Binder design review: YgiT-type zinc finger protein from Eubacteriales

Target sequence: MFCDYCGRDTPCASVLRDRAVTIHGVRIPIQYKTHICGCCGEEIFDEAVETKIMQIAQEQYRKKKSILPAERLRKYMKENGLSPEEMAQKAECAVGEIIAASTGRLLDTNTDAKIKKAVGQ

Starting minibinder: SKENLKKLIRQAKELEKQIEEGESEEEAYKGIKEMFPQPEYLKGFSKAEALQQVREAIEFLESLQ

The predicted pose of the binder on its target:
Amino acid sequence: MFCDYCGRDTPCASVLRDRAVTIHGVRIPIQYKTHICGCCGEEIFDEAVETKIMQIAQEQYRKKKSILPAERLRKYMKENGLSPEEMAQKAECAVGEIIAASTGRLLDTNTDAKIKKAVGQ
Amino acid sequence: SKENLKKLIRQAKELEKQIEEGESEEEAYKGIKEMFPQPEYLKGFSKAEALQQVREAIEFLESLQ
């Protein structure tokens, strides 16, 4: 793999490492698999590894903060015939925040709490 | 209302088009941020990720019609 520190392709090893990711002010310690340069020992940048780090961190954030599942919000809106604007008025938040929550984006805990209260969770 | 939902769908489709035609990932994220006010952790979304999110939003909004 190409090592940015060495400026050339180098042999590398797969290892487990620790990193902390901050989401909405919450520090999430994670463990992830990555590659290190066999010549200089630095971690080799890999977009797939960085994507995986964020996926792990987001899943842990959802679990830790008990984030309302997007499917639950979508089901509630369909069952009650609520438009995004009507749902936003009920939850006392922005329309864009309802759309974000309904499509699986991570909201901060204050906004999530408003939506949970509005749907009776 | 039904009219507000149609307006929102039109705006989302316009955003999708702007992202597809945009040269800069920053311009794409500006449009997403204006329509979907999000925490700063959404910084650095690729064009493909931005398009996926807008398309998922359009699909959901159309399902409410």

All structures and binding outcomes described here came from computational models of the complex, and none was measured.

1. S1F/I32W/F36D/P39N lowered predicted affinity relative to the starting design, which remained the current lead. The variant could not be placed reliably on the target. Binder F36 had rested against target I99 and R105, whereas S1, I32 and P39 had made only glancing contacts. Putting a charged aspartate beside the hydrophobic I99 was a plausible cause, but the four mutations were not tested separately.

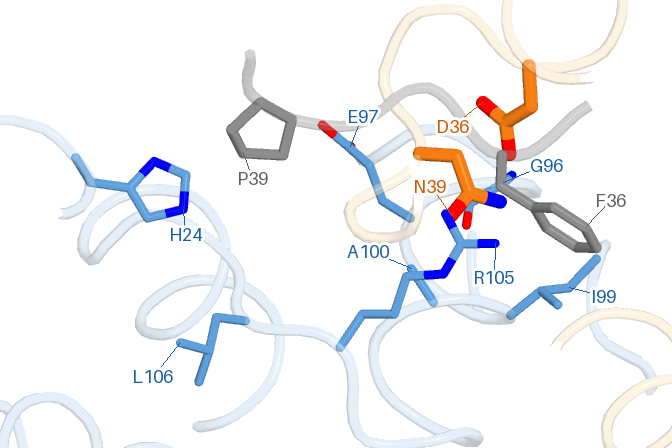
F36D/P39N overlaid on the earlier pose near target H24, I99, R105 and L106, with old side chains in gray, new ones in orange and target residues in blue. The close-ups each come from a single predicted structure, whose polar contacts are dashed; the text goes by what most predictions agree on, which may be fewer bonds.

2. With Q38F/F60Q/S63D/L64M, predicted binding was reduced, and no dependable binding mode emerged. On the binder's third helix, F60 had lain against target R74, M77 and S102, and L64 against target P84. Binder Q38 and S63 had only brushed target L107 and K78, respectively. Trading the F60 ring for a polar amide may have cost the most, although any of the mutations could have contributed.

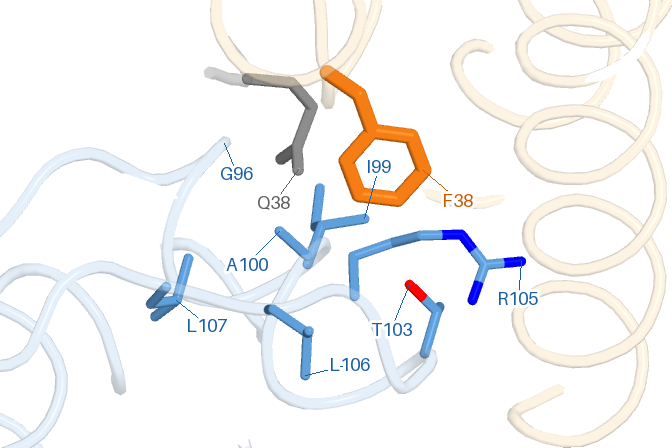
Q38F with nearby target residues, including T103, R105, L106 and L107.

3. P37T/F60L was expected to reduce affinity, and it left the binder's position uncertain. Binder P37, in a loop, had sat against target G96, where the absence of a side chain allows a close approach. Threonine may have loosened that loop, while leucine at 60 offered less surface than phenylalanine. The two effects could not be separated.

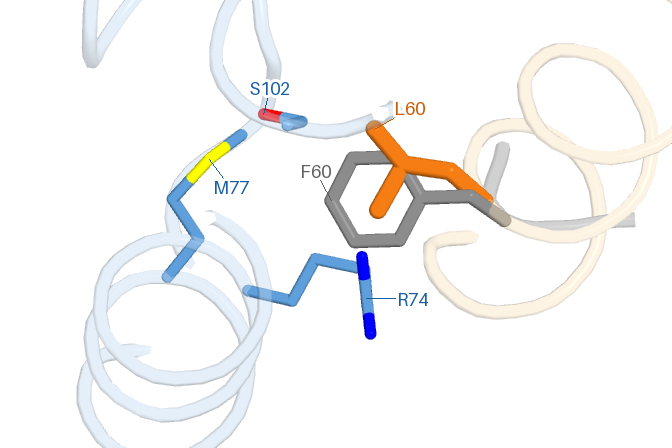
F60L beside target R74, M77 and S102.

4. L64A on its own decreased predicted affinity. The leucine, near the end of the binder's third helix, had met target P84, and with alanine the complex was no longer modelled with confidence. A methyl group was probably too short to maintain this nonpolar contact with the proline ring.

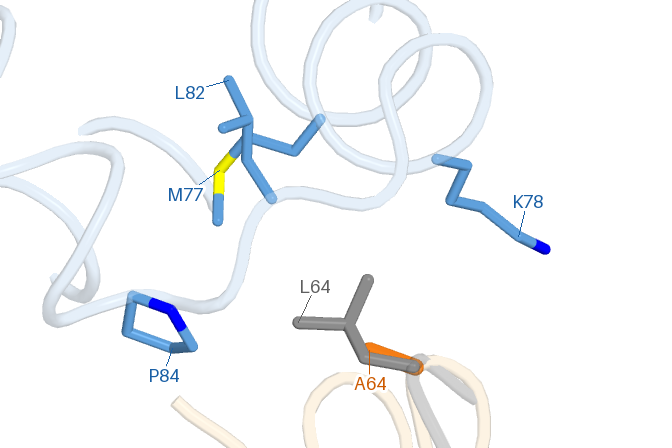
L64A overlaid on the earlier pose, with target M77, K78, L82 and P84.

5. G44F increased predicted affinity, and the variant became the current lead. Neither glycine nor phenylalanine at this binder loop position made a consistent target contact. The gains appeared elsewhere, as binder P37 reached target E97 and binder Y41 reached target I23. Replacing a flexible glycine may have restricted the loop to a shape that presented those residues better.

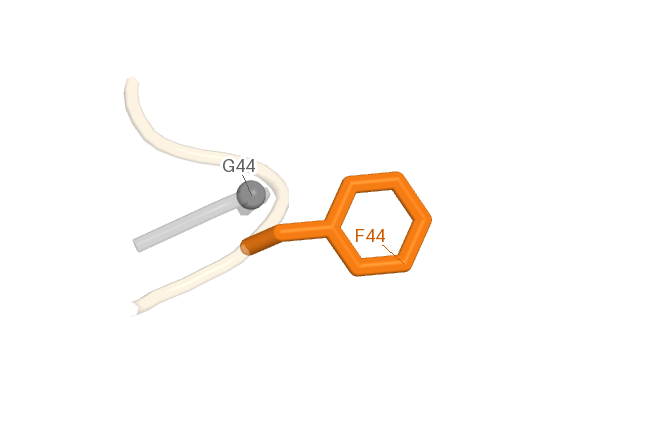
G44F on the binder, with no target residue near enough to be shown.

6. F60S sharply reduced predicted binding. The phenylalanine had spanned target R74, M77 and S102, and the serine variant had no reliable placement. An aromatic ring can cover both a methionine and the aliphatic stretch of an arginine, which a small hydroxyl side chain cannot. This single mutation pointed to binder F60 as an anchor.

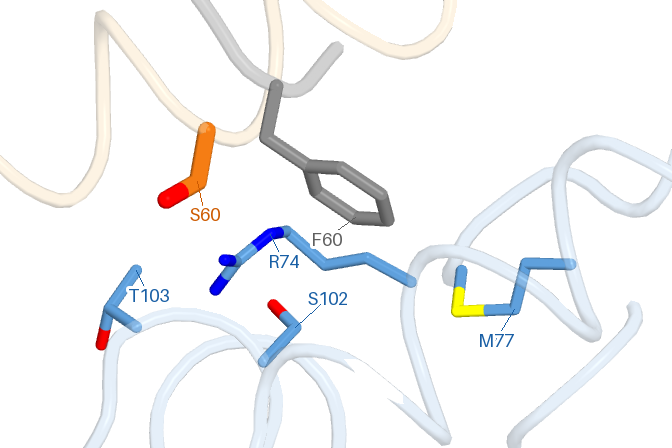
F60S among target R74, M77, S102 and T103.

7. After A57S, predicted affinity was lower. Both side chains at this third-helix position only grazed target I99 and T103, but farther along the helix, binder L61 lost contact with target P84 and binder L64 with target K78. Serine is more polar than alanine and less favorable in a helix, so it may have disturbed how the helix lay on the target.

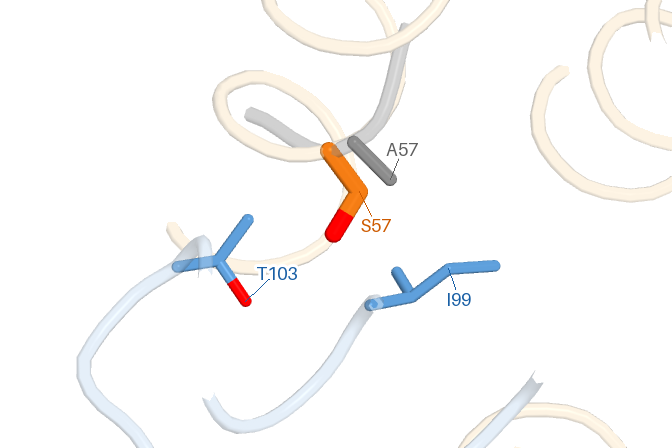
A57S next to target I99 and T103.

8. F60I caused a large decrease in predicted affinity. The ring's contacts with target R74, M77 and S102 gave way to an uncertain binding mode, as they had with serine. Hydrophobicity alone therefore seemed insufficient here. The β-branched isoleucine probably lacked the reach and flat face that suited this site.

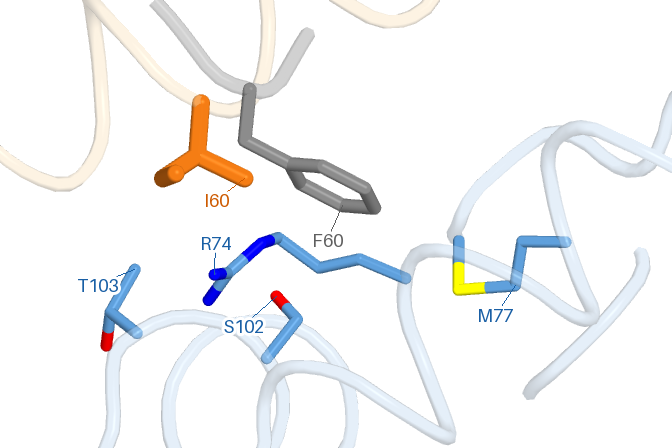
F60I with target R74, M77, S102 and T103.

9. F36M improved predicted binding and joined G44F in the current lead. At this stage binder F36 had been contacting target I99, whereas methionine engaged G96, I99 and A100. Its flexible chain seemed to follow this target helix more closely than a rigid ring. Binder P37 also gained target A100, and binder Y41 gained target M54. The improvement came despite lost packing between binder N4 and target E85, binder Y41 and target H24, and binder F45 and target R105.

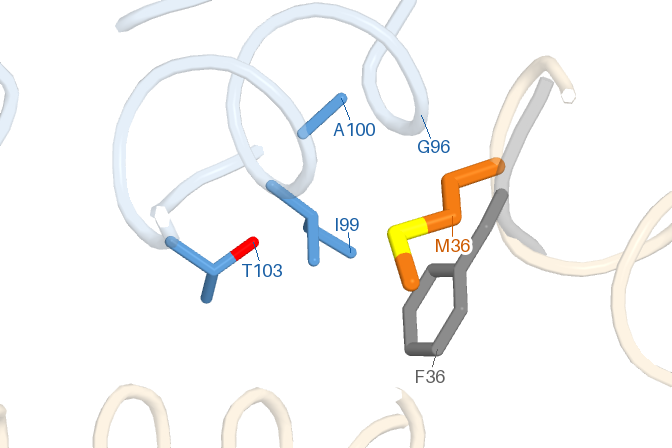
F36M alongside target G96, I99, A100 and T103.

10. P39I/K43N was expected to reduce affinity greatly. Binder K43 had formed a salt bridge with target E50 and leaned on target M54, despite lying near the positive target R19. Asparagine kept neither interaction. Position 39 remained marginal, shifting from target H24 and L106 toward A100, while binder M36 lost target G96 and binder P37 lost G96 and E97. The missing salt bridge and a loop reshaped by proline removal were both plausible causes.

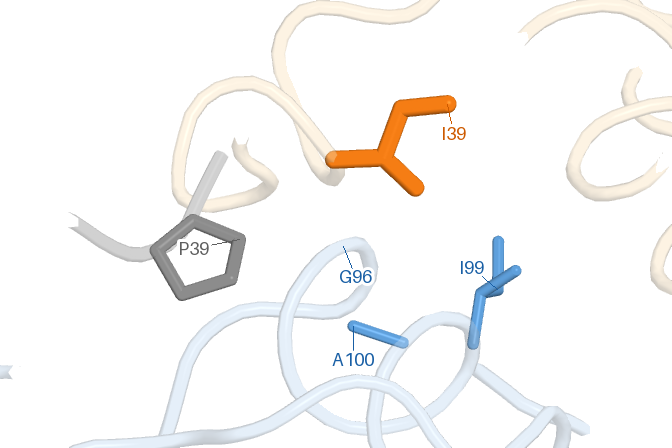
P39I near target G96, I99 and A100, with the old binder overlaid on the new pose.

11. N4E left predicted binding essentially unchanged and was not kept. In the binder's first helix, N4 had donated a hydrogen bond to target E85. Glutamate lay against the same residue but brought two negative charges together. The added packing may have roughly offset the repulsion and the lost hydrogen bond.

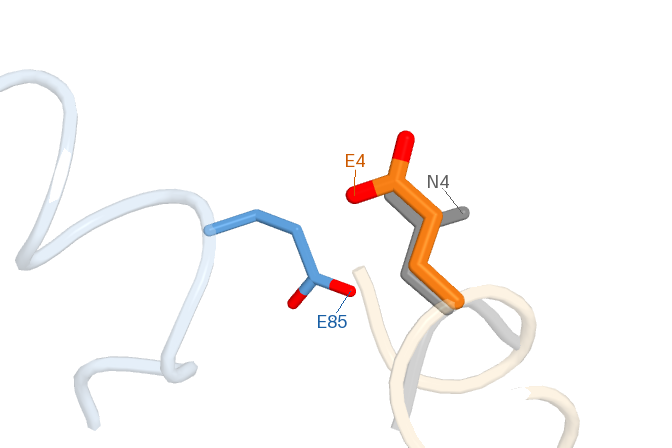
N4E beside target E85.

12. With N4E/K30E/M36E/P37E, predicted affinity was much lower, and the binder found no convincing position. Binder M36 and P37 had together covered target G96, E97, I99 and A100, while K30 had made no regular contact. Since N4E alone had been neutral, the loop glutamates were the likeliest cause. They would have put charge on a largely nonpolar patch, next to the already negative E97.

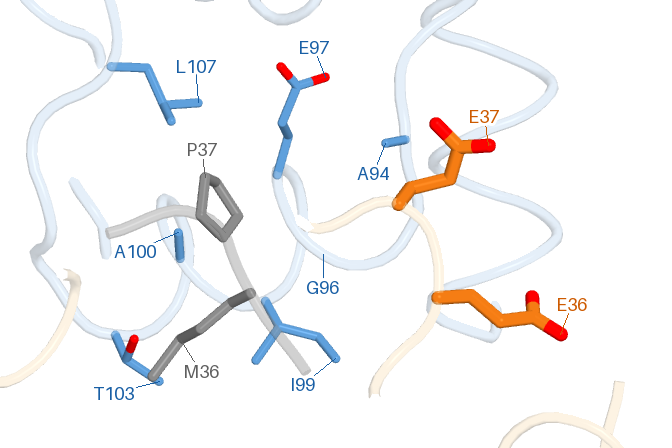
M36E/P37E overlaid on the earlier pose near target G96, E97, I99 and A100.

13. N4D/Q52K produced a steep drop in predicted affinity. Aspartate lost the hydrogen bond to target E85 and, unlike the longer glutamate, made no contact in its place. Binder position 52 did not engage the target with either side chain, and binder P37 lost target A100. These modest changes did not fully explain so large an effect.

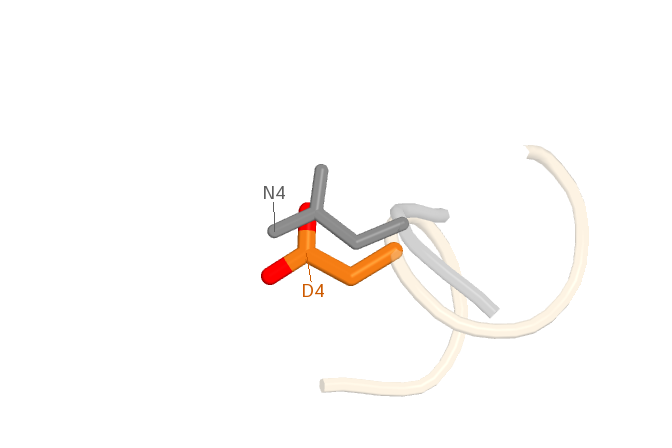
N4D with the old binder overlaid on the new pose and no target residue close enough to draw.

14. F45Y/E49M was expected to enhance affinity, and both mutations entered the current lead. Binder E49, in the third helix, had lacked a consistent partner, whereas methionine reached target M54. Position 45 made no lasting target contact before or after. The new nonpolar contact between methionines was the simplest explanation, though a contribution from tyrosine could not be excluded.

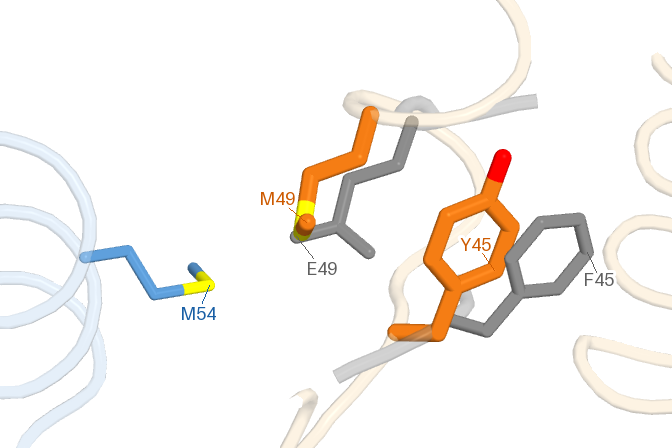
F45Y/E49M with target M54.

15. Under N4V/F60M/L61Y/L64F, predicted binding was greatly reduced, and the arrangement of the complex became uncertain. Binder F60 had contacted target R74, M77, S102 and T103, with binder L61 against target I99 and binder L64 against target M77 and P84. The replacements were all largely hydrophobic, which suggested that shape mattered on this helix face. Valine also could not supply binder N4's hydrogen bond to target E85, so no single mutation could be blamed.

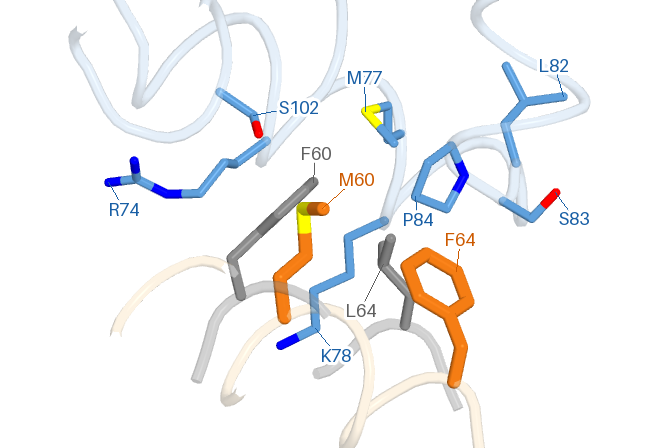
F60M/L64F near target R74, M77, K78, P84 and S102.

16. N4E/E23L/I32V/Q38L raised predicted affinity, and all four mutations were carried into the current lead. Binder E4 again exchanged a hydrogen bond for packing against the like-charged target E85. Positions 23, 32 and 38 had no persistent target contact in either design. Elsewhere, binder Y41 gained contact with target H24 and L106, including a hydrogen bond to the L106 backbone, while binder M49 lost target M54. Because N4E alone had been neutral in an earlier design, one or more of the other mutations may have helped indirectly by repositioning the Y41 loop.

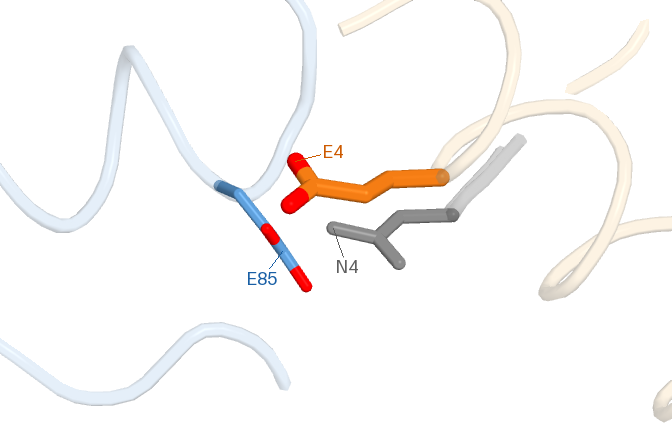
N4E and target E85.

17. Q53G/E56S made predicted affinity far lower, with no trustworthy model of the complex. Both original residues had held target R105 from the binder's third helix, Q53 by lying against it and E56 through a salt bridge. The short replacements were unlikely to preserve either interaction, and glycine may also have weakened the helix.

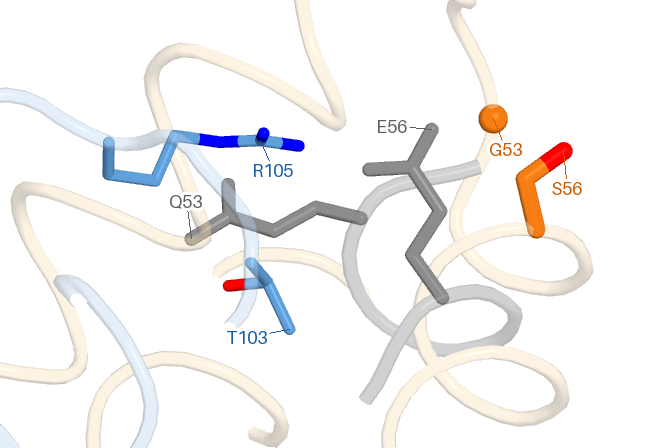
Q53G/E56S overlaid on the earlier pose, with target T103 and R105.

18. M36R/F60L decreased predicted affinity substantially, and the variant could not be positioned with confidence. Binder M36 had covered target G96 and I99, and binder F60 had met target R74, M77, S102 and T103. Arginine would have brought charge to a nonpolar site, while leucine removed the aromatic anchor. Either could have accounted for the loss, since neither was tried alone.

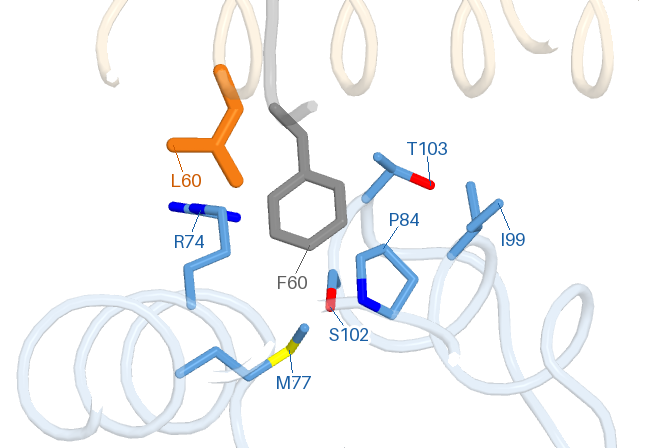
F60L overlaid on the earlier pose near target R74, M77, S102 and T103.

The best design came from trial 16 and carried N4E/E23L/I32V/F36M/Q38L/G44F/F45Y/E49M. Its interface was modelled with confidence, and its predicted affinity was far higher than that of the starting design.

Final sequence: SKEELKKLIRQAKELEKQIEEGLSEEEAYKGVKEMMPLPEYLKFYSKAMALQQVREAIEFLESLQ

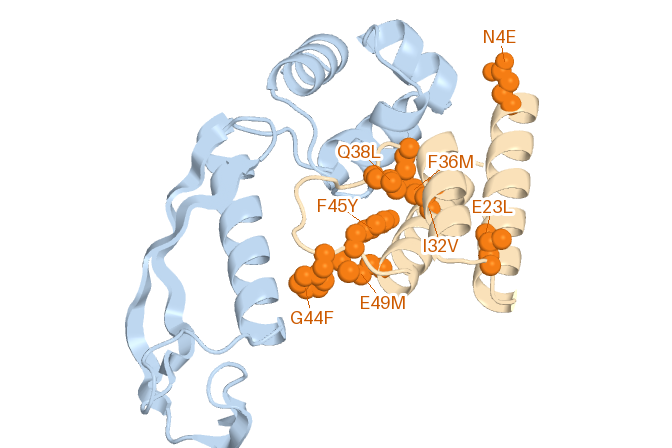
The whole final complex, with the target in pale blue, the binder in pale orange and side chains that differ from the start as orange spheres.

The predictions favored a closely fitted hydrophobic face on the binder's third helix. Phenylalanine at 60 covered target R74, M77, S102 and T103, and every variant that replaced it had lower predicted affinity. Leucine at 61 met target I99, and leucine at 64 met target M77 and P84, with binder L5 and L8 also surrounding that proline. Alanine was preferred to serine at 57. Nearby, binder Q53 and the acidic E56 supplied partners for target R105.

In the binder loop, the models favored a flexible, nonpolar methionine at 36 against target G96 and I99, with proline retained at 37. Tyrosine at 41 contacted target I23, H24, Q58 and L106 and hydrogen-bonded to the L106 backbone. Binder L42 met target M54, and the positive K43 paired with target E50. Phenylalanine was preferred to glycine at 44 and also lay against E50 in the final design. Position 4 tolerated either asparagine or glutamate.

The predictions argued against small or aliphatic replacements for binder F60 and against shortening L64. With less certainty, because the mutations came in groups, they also disfavored charge at 36 and 37, the combined loss of P39 and K43, the N4D/Q52K pair, and removal of the side chains that held target R105.